A phenylalanine projects from a helix of bacterial phosphopantetheine adenylyltransferase, close to a pair of tyrosines and the edge of a β-sheet. This surface was the target for a 64-residue minibinder.

Target sequence: MRKAIYAGSFDPITLGHMDIIRRAAKLFDILVVAVLENPNKCSLFTVEERKEQLELVLSEMENIEVASFRGLLADFAKEVGATAAVRGLRNTMDFAVEYQMYLINRKLGKDMETVFLAADEDHLCLSSTNVKEVAVFGGNIDFMVPQQIKPFILEKYKK

Starting binder sequence: GVLKRRMVSFKESEETIIRAHQQHAAEQIEKYRAKGESVVFRMRTVVEGGEIFLVMDAYLEPKN

This is the structural model for those sequences.
Amino acid sequence: MRKAIYAGSFDPITLGHMDIIRRAAKLFDILVVAVLENPNKCSLFTVEERKEQLELVLSEMENIEVASFRGLLADFAKEVGATAAVRGLRNTMDFAVEYQMYLINRKLGKDMETVFLAADEDHLCLSSTNVKEVAVFGGNIDFMVPQQIKPFILEKYKK
Amino acid sequence: GVLKRRMVSFKESEETIIRAHQQHAAEQIEKYRAKGESVVFRMRTVVEGGEIFLVMDAYLEPKN
Repeated sequence: MRKAIYAGSFDPITLGHMDIIRRAAKLFDILVVAVLENPNKCSLFTVEERKEQLELVLSEMENIEVASFRGLLADFAKEVGATAAVRGLRNTMDFAVEYQMYLINRKLGKDMETVFLAADEDHLCLSSTNVKEVAVFGGNIDFMVPQQIKPFILEKYKK
Repeated sequence: GVLKRRMVSFKESEETIIRAHQQHAAEQIEKYRAKGESVVFRMRTVVEGGEIFLVMDAYLEPKN
């Protein structure tokens, strides 16, 4: 039984996140999609709202678990029995940044297998920040997010 | 199976370690993209003879 964690803010989840989740779910027996709680709290959605959105958009996937955590990924991994982490690479040029984070965790003694998935070309420019920037000015976000969560995003930017 | 494995000693400088695995990843991505295939990378550490190595394995990503 191999369990992995895909952690992120998911504020909101994008089609880029969905692509990585679907691909990672094929590589492991269980994939834990985990909202990382940020004490800074400058988020569009609360942690609970983000978990509910993940549960909604991932409901048809059989081996997905939705969670949230605060603190170090390696500690959370031990808590849930996960032996691997999944990281998305938007392109080959981002590799150095993601690898440095892996090395930092290794130097801290947090030895955990890490699986890298390169983002598909169609999703290279998708980020939660870009979704918010387009939405705040009334732009079309259909190509950026799962359709089930579009209303929640639009509601945040209406009166 | 493993398409290609690249090992680097943890004793090397951070710059050397990153460059070695970045080059490995770029080569495998380019090689298999030309064939219409996606590659997944798995990073782990191994200890051999009292020395720590960083290992990056490339695999074909399953298509459905």

All structures were computational models, and every effect on binding was predicted by scoring them, not measured. In the starting model, the binder's helix lay against that phenylalanine, Phe95, and the nearby Tyr99, while its second strand paired with the target's backbone at Thr114 and Phe116. Each candidate was made from the template, meaning the best design so far, and was compared with it.

The first candidate carried Glu14→Tyr in the binder's helix, where the glutamate had rested against the target's Leu103. It ranked lower, and the template was kept. The tyrosine could not be placed with confidence, so its contacts offered no explanation.

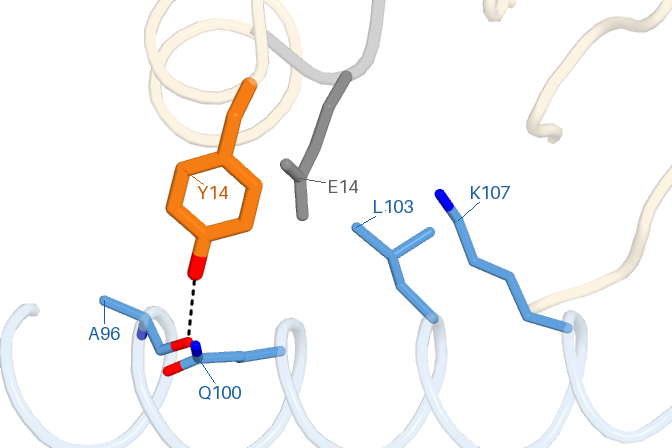
The Glu14→Tyr swap, with the old side chain in gray, the new one in orange, and target residues Ala96, Gln100, Leu103 and Lys107 in blue. Throughout, dashed lines are the polar contacts of just the one model drawn; the text counts only contacts that most of the models share.

On the binder's second strand, Arg42→Val replaced an arginine that formed a salt bridge with the target's Glu113 but also lay near the target's Arg2. This candidate was predicted to bind far better and became the template. Valine still touched Glu113; elsewhere, binder Leu54 reached target Arg106, and binder Ala25 eased away from target Phe95. Removing the repulsion between two arginines may have been worth more than the salt bridge. Valine also branches at its β-carbon, a shape that suits the extended backbone of a strand.

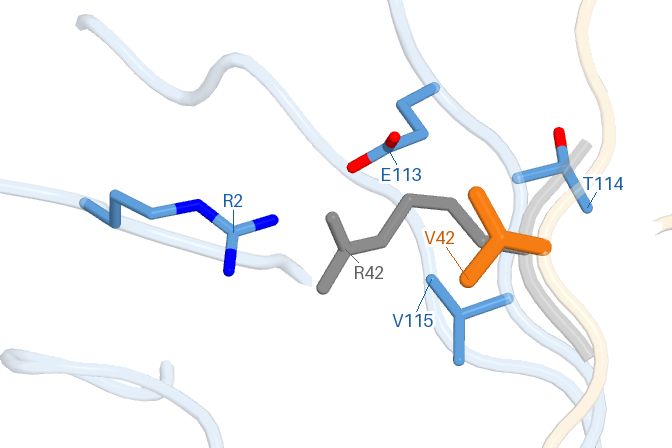
The Arg42→Val swap beside target residues Arg2, Glu113, Thr114 and Val115.

Asn64→Gln lengthened the binder's C-terminal residue, which only grazed the target's Lys26. The ranking hardly moved, and the template kept its asparagine. Glutamine made the same glancing contact, as might be expected when one amide replaces another at the rim of an interface.

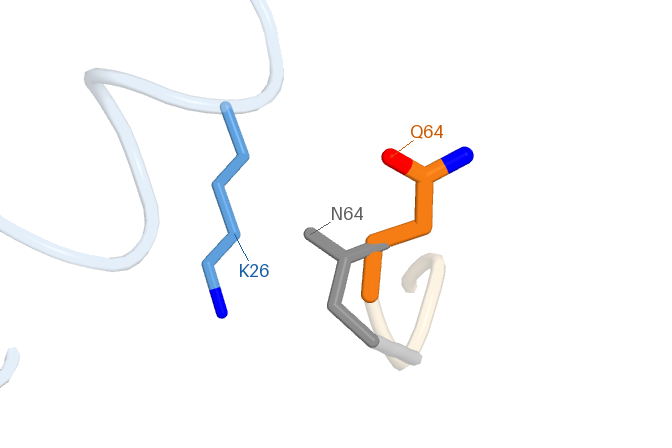
The Asn64→Gln swap near the target's Lys26.

In the binder's helix, His21→Tyr changed a residue that lay against the target's Phe95 and Tyr99 and hydrogen-bonded to the latter. The calculation strongly disfavored the swap, and it was dropped. Tyrosine only brushed Phe95 and made no contact with Tyr99. Contacts shifted along the helix too, with binder Ile18 leaving Phe95 and binder Glu14 moving from target Leu103 to Tyr99. The longer side chain probably did not fit where histidine had, disturbing the way the helix sat.

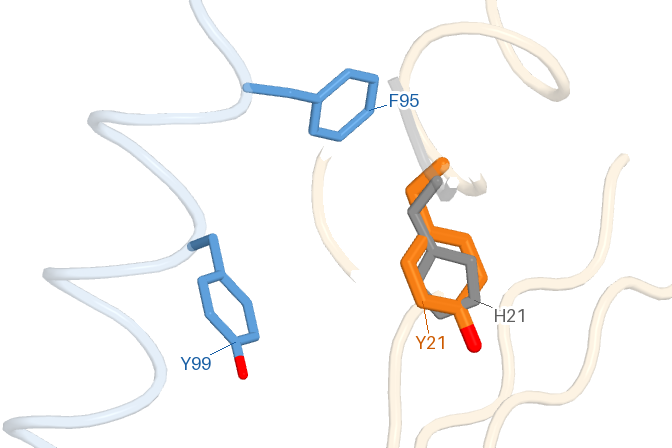
The His21→Tyr swap with the target's Phe95 and Tyr99.

One helical turn along, Ala25→Met put a long, flexible side chain where the binder's alanine had scarcely reached target Phe95. The swap was predicted to improve binding and was carried forward. Methionine settled against both Leu89 and Phe95 of the target, and likely filled a hydrophobic space that a methyl group had left open. Binder Phe10 also gained contacts with target Tyr99 and Leu103. Among the losses was the hydrogen bond from binder His21 to Tyr99, which suggested that this bond was dispensable.

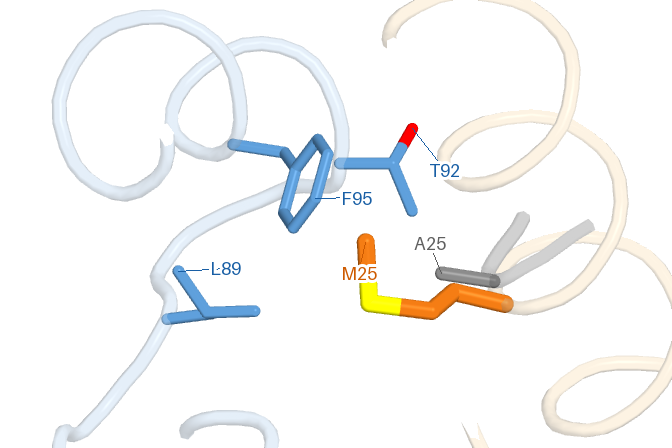
The Ala25→Met swap among target residues Leu89, Thr92 and Phe95.

Arg33→Leu removed a charge farther along the binder's helix, where arginine now made only a faint contact with the target's Glu121. Predicted binding was about the same, so the template stood. Leucine found no lasting partner on the target, while target Arg106 gained a hydrogen bond from binder Thr45 and lost its contact with binder Phe10. The binder's arginine had apparently contributed little.

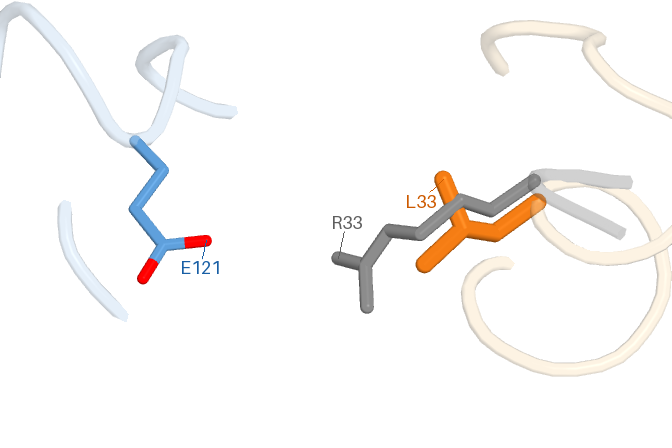
The Arg33→Leu swap near the target's Glu121.

The next candidate combined Gln22→Asn with Val42→His. The binder's glutamine had hydrogen-bonded to the backbone of target Thr92 and leaned on both Thr92 and Phe95, while the valine had touched target Glu113. Together the swaps ranked far lower, and neither was kept. The shorter asparagine retained Phe95 but lost Thr92 altogether; histidine hydrogen-bonded to Glu113 and also reached target Val115. Losing the hold on Thr92 was one plausible cost, and giving up a strand-favoring valine was another, but the two could not be separated.

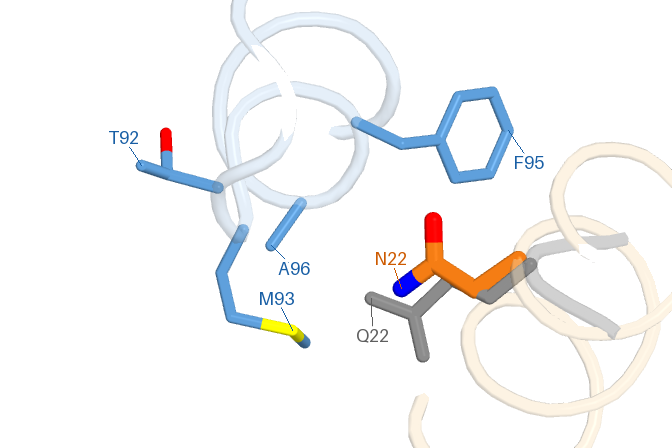
The Gln22→Asn swap with target residues Thr92, Met93, Phe95 and Ala96.

On the binder's third strand, Leu54→Pro replaced a leucine that lay against the target's Tyr99 and Tyr102. The candidate was predicted to bind worse and was set aside. Proline kept only Tyr102, and neighboring contacts rearranged, with binder Phe10 trading target Tyr99 and Leu103 for Tyr102. Proline has a short reach and no backbone NH to donate within a sheet, so it may have both thinned the packing and distorted the strand.

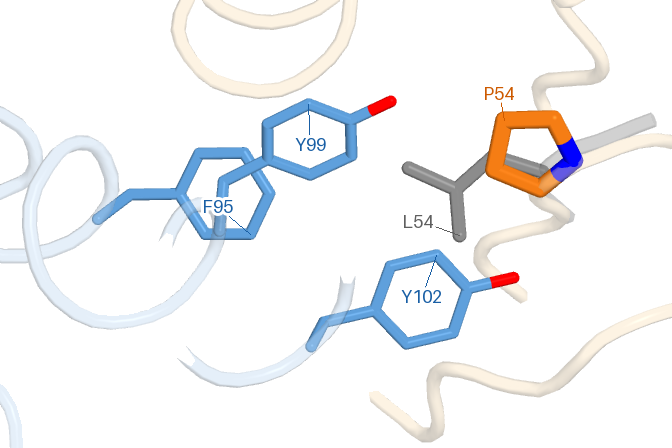
The Leu54→Pro swap beside the target's Phe95, Tyr99 and Tyr102.

His21→Trp was made at a binder position whose target contact, in the current template, was Phe95. This was predicted to impair binding severely, and histidine stayed. Tryptophan still touched Phe95, but binder Phe10 lost target Tyr99, and binder Met43 no longer packed against target Thr114. As with tyrosine, the likely trouble was size: a large ring can keep its own contact while displacing others.

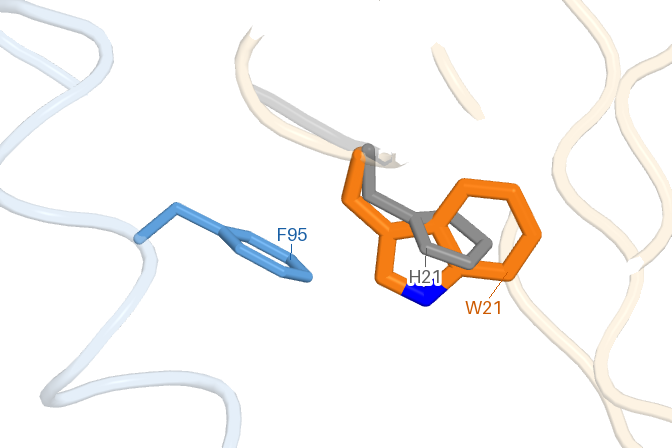
The His21→Trp swap next to the target's Phe95.

Glu14→Val altered the binder's helix where the glutamate now rested on target Tyr99 and hydrogen-bonded to target Gln100. The calculation disfavored it, leaving the template unchanged. Valine preserved the Tyr99 contact but could not supply the hydrogen bond. Glutamate also suits a helix better than valine or tyrosine does, which could help explain why both replacements ranked lower.

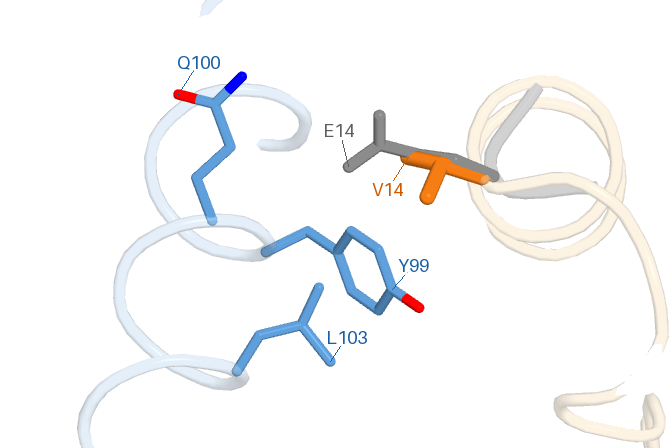
The Glu14→Val swap with target residues Tyr99, Gln100 and Leu103.

Thr45→Ser took a methyl group off the binder's second strand. The threonine had hydrogen-bonded to target Tyr102 through both backbone and side chain, and had touched target Arg106. The candidate ranked about level with the template and was not adopted. Serine kept the bonds to Tyr102 and exchanged the packing for hydrogen bonds to target Arg106 and Asp111. The shared hydroxyl may have been what mattered, with the added bonds gaining little because water competes for the same partners.

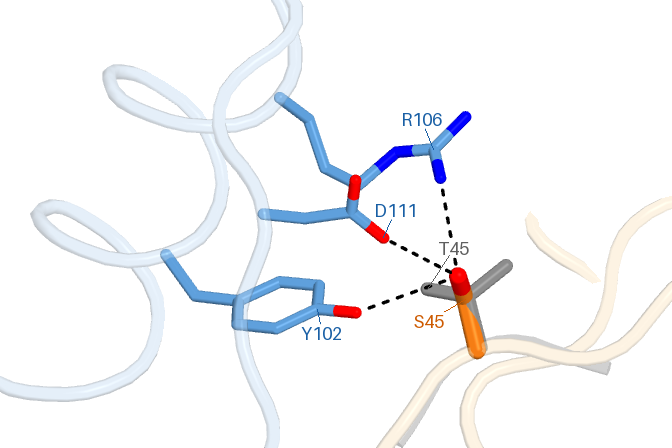
The Thr45→Ser swap among the target's Tyr102, Arg106 and Asp111.

In the loop before the binder's helix, Phe10→Val replaced a ring that spanned target Tyr99, Leu103 and Arg106. Predicted binding worsened, so phenylalanine remained. Valine managed only a slight contact with Arg106, and the helix contacts shifted, with binder Ile18 losing target Ala96 and binder His21 losing target Phe95. The smaller side chain was probably too short to cover this end of the site.

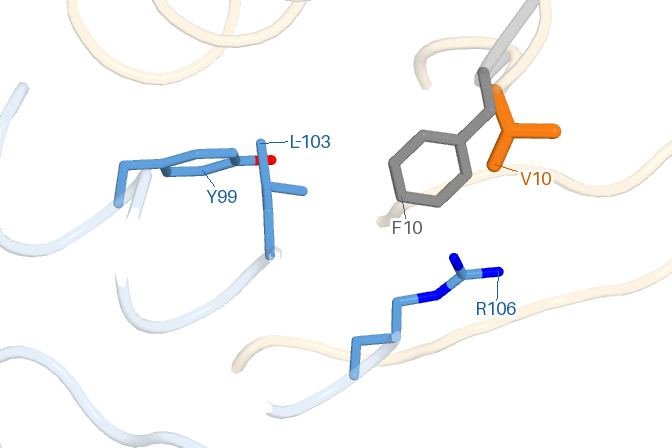
The Phe10→Val swap near target residues Tyr99, Leu103 and Arg106.

Met43→Thr fell in the middle of the binder's second strand. Methionine had touched the target's Phe95, Tyr102, Thr114 and Phe116 while its backbone paired with that of Thr114. The candidate ranked far below the template and went no further. Threonine kept the pairing, still touched Tyr102 and Phe116, and even added a hydrogen bond to the Thr114 backbone, but it fell short of Phe95. The new polar bond apparently could not make up for a long nonpolar side chain filling the space among the aromatic rings.

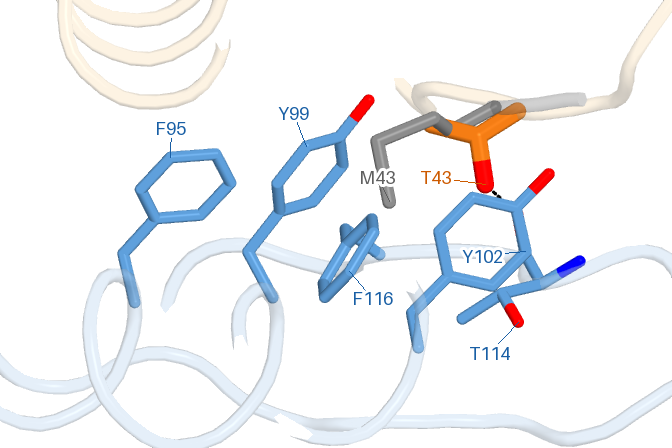
The Met43→Thr swap with the target's Phe95, Tyr99, Tyr102, Thr114 and Phe116.

Arg33→Lys exchanged one positive side chain for another where the binder's helix just skimmed target Glu121. The calculation showed no real preference, and arginine was retained. Lysine formed a salt bridge with Glu121, and binder Thr45 gained a hydrogen bond to target Arg106. Since leucine had fared similarly with no steady contact, this position seemed too peripheral for even a salt bridge to matter.

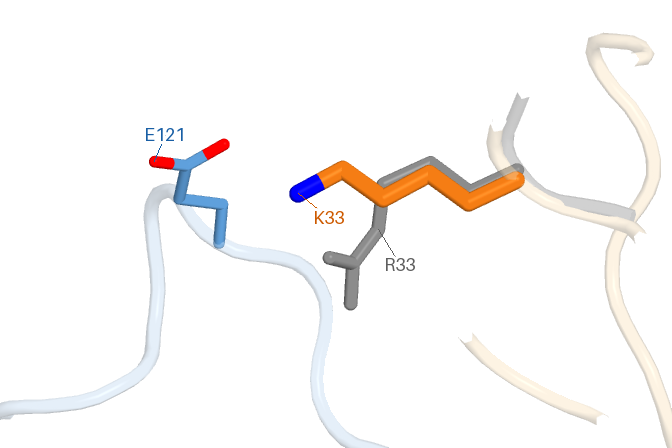
The Arg33→Lys swap beside the target's Glu121.

Another candidate paired Gln22→Met with Phe41→Tyr. Binder Gln22 had touched target Thr92 and Phe95 and bonded to the Thr92 backbone, while binder Phe41 had met target Phe116 through both packing and backbone pairing. The combination was predicted to bind far worse and was discarded. Methionine kept the packing but lost the hydrogen bond, tyrosine reproduced the contacts of phenylalanine, and binder Phe10 lost target Tyr99. Both candidates lacking Gln22 had thus lost the same bond, which hinted at its importance. Each carried a second swap, however, and a cost from the tyrosine hydroxyl could not be excluded here.

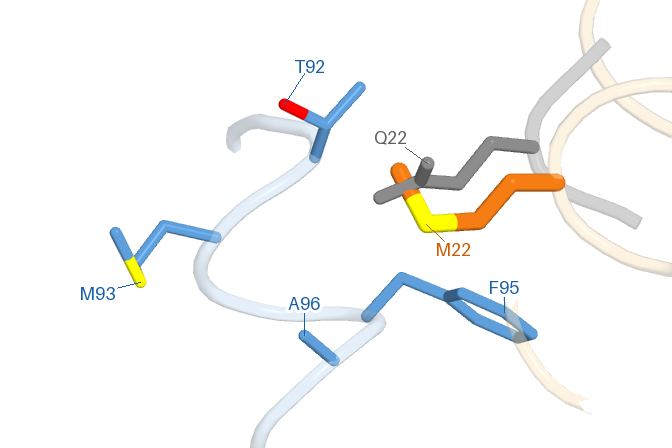
The Gln22→Met swap among target residues Thr92, Met93, Phe95 and Ala96.

Ile18→Gln introduced an amide into the binder's helix, where isoleucine had sat against the target's Ala96 and Tyr99. It was disfavored by the calculation and was not carried forward. Glutamine touched both residues and target Phe95 as well. The wider reach probably did not repay the cost of drawing a polar group out of water and into largely nonpolar surroundings.

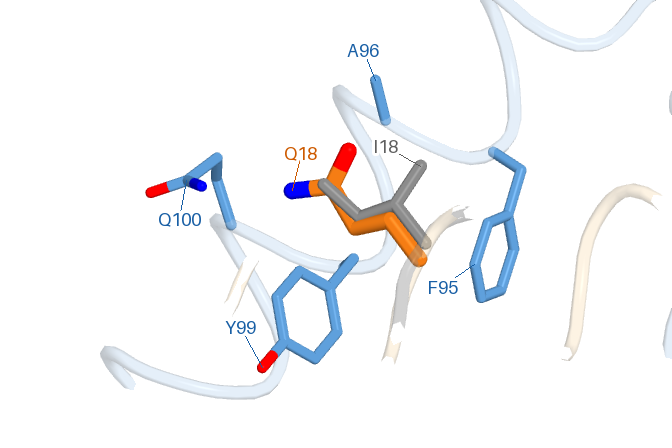
The Ile18→Gln swap with the target's Phe95, Ala96, Tyr99 and Gln100.

His21→Phe in the binder's helix came together with Ile52→Glu on its third strand. Histidine had rested on target Phe95, and isoleucine had lightly brushed target Arg106. The pair ranked higher, and both swaps entered the template. Phenylalanine lay against Phe95 and glutamate formed a salt bridge with Arg106, and either might have supplied the gain. Phenylalanine lacks the hydroxyl of tyrosine and the second ring of tryptophan, so it may have fitted where they had not. Binder Phe10 and Met43 lost the same contacts as in the tryptophan candidate, so those losses alone could not explain that earlier result.

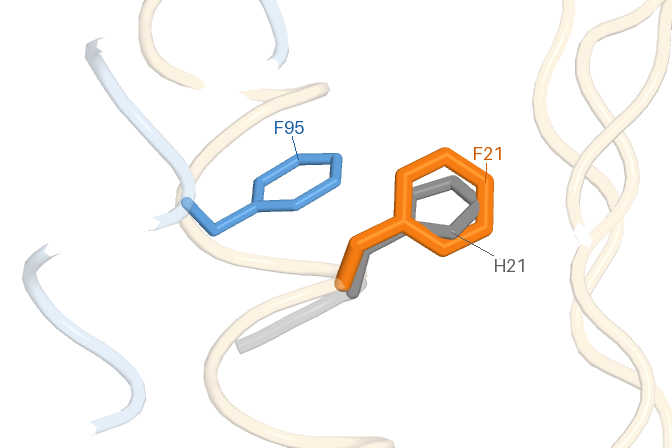
The His21→Phe swap beside the target's Phe95.

Val42→Leu enlarged the binder's strand residue that lay against target Glu113. Predicted binding was essentially unchanged, and valine stayed. Leucine made only light contacts with target Glu113, Thr114 and Val115, while binder Arg44 came to rest on Glu113. Either uncharged aliphatic residue seemed to serve, suggesting that the earlier gain here owed more to removing arginine than to the particular shape of valine.

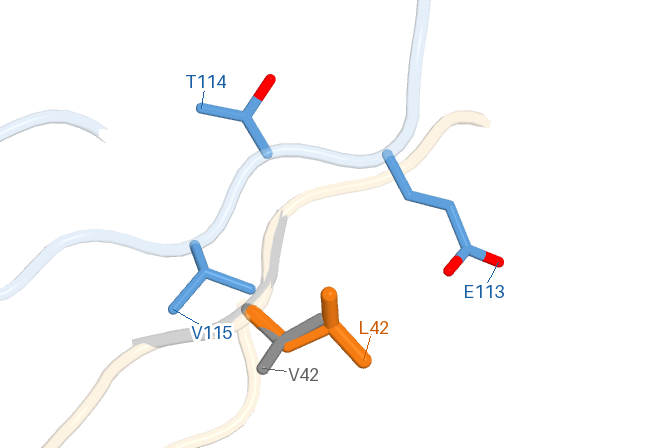
The Val42→Leu swap with target residues Glu113, Thr114 and Val115.

The best design overall carried His21→Phe, Ala25→Met, Arg42→Val and Ile52→Glu. It ranked far higher than the starting binder, and its interface was modelled with confidence.

Final binder sequence: GVLKRRMVSFKESEETIIRAFQQHMAEQIEKYRAKGESVVFVMRTVVEGGEEFLVMDAYLEPKN

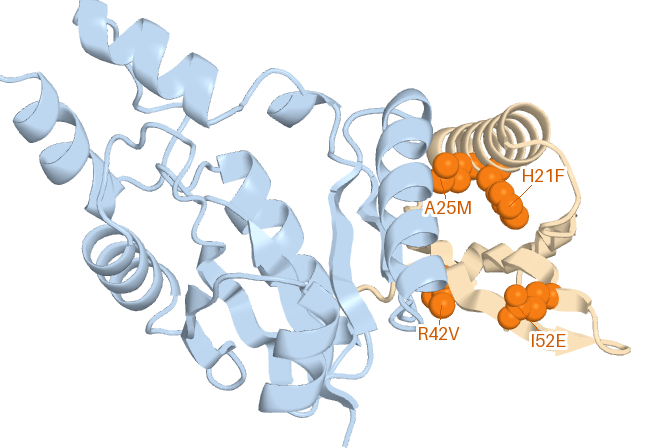
The whole final complex, with the target in pale blue, the binder in pale orange, and side chains that differ from the start as orange spheres.

The predictions favored a binder that paired a strand with the target's backbone at Thr114 and Phe116 and surrounded the target's Phe95 with nonpolar side chains. On the binder, that meant long, flexible methionines at positions 25 and 43, with Ile18, Leu54 and a large ring at position 10 covering more of the target's helix. Position 42 was best served by an uncharged valine or leucine. Phe21 and Glu52 were favored as a pair, one facing target Phe95 and the other target Arg106. The polar binder residues worth keeping were Glu14, which bonded to target Gln100, and probably Gln22, which bonded to the backbone of target Thr92. Binder positions 33, 45 and 64 tolerated the swaps tried.

The calculations argued against tyrosine or tryptophan at binder position 21, arginine at 42, proline at 54, tyrosine or valine at 14, and the smaller or more polar residues tried at 10, 18 and 43. An added hydrogen bond or salt bridge did not reliably improve predicted binding, so the predictions favored getting the nonpolar fit around the target's aromatic rings in place first.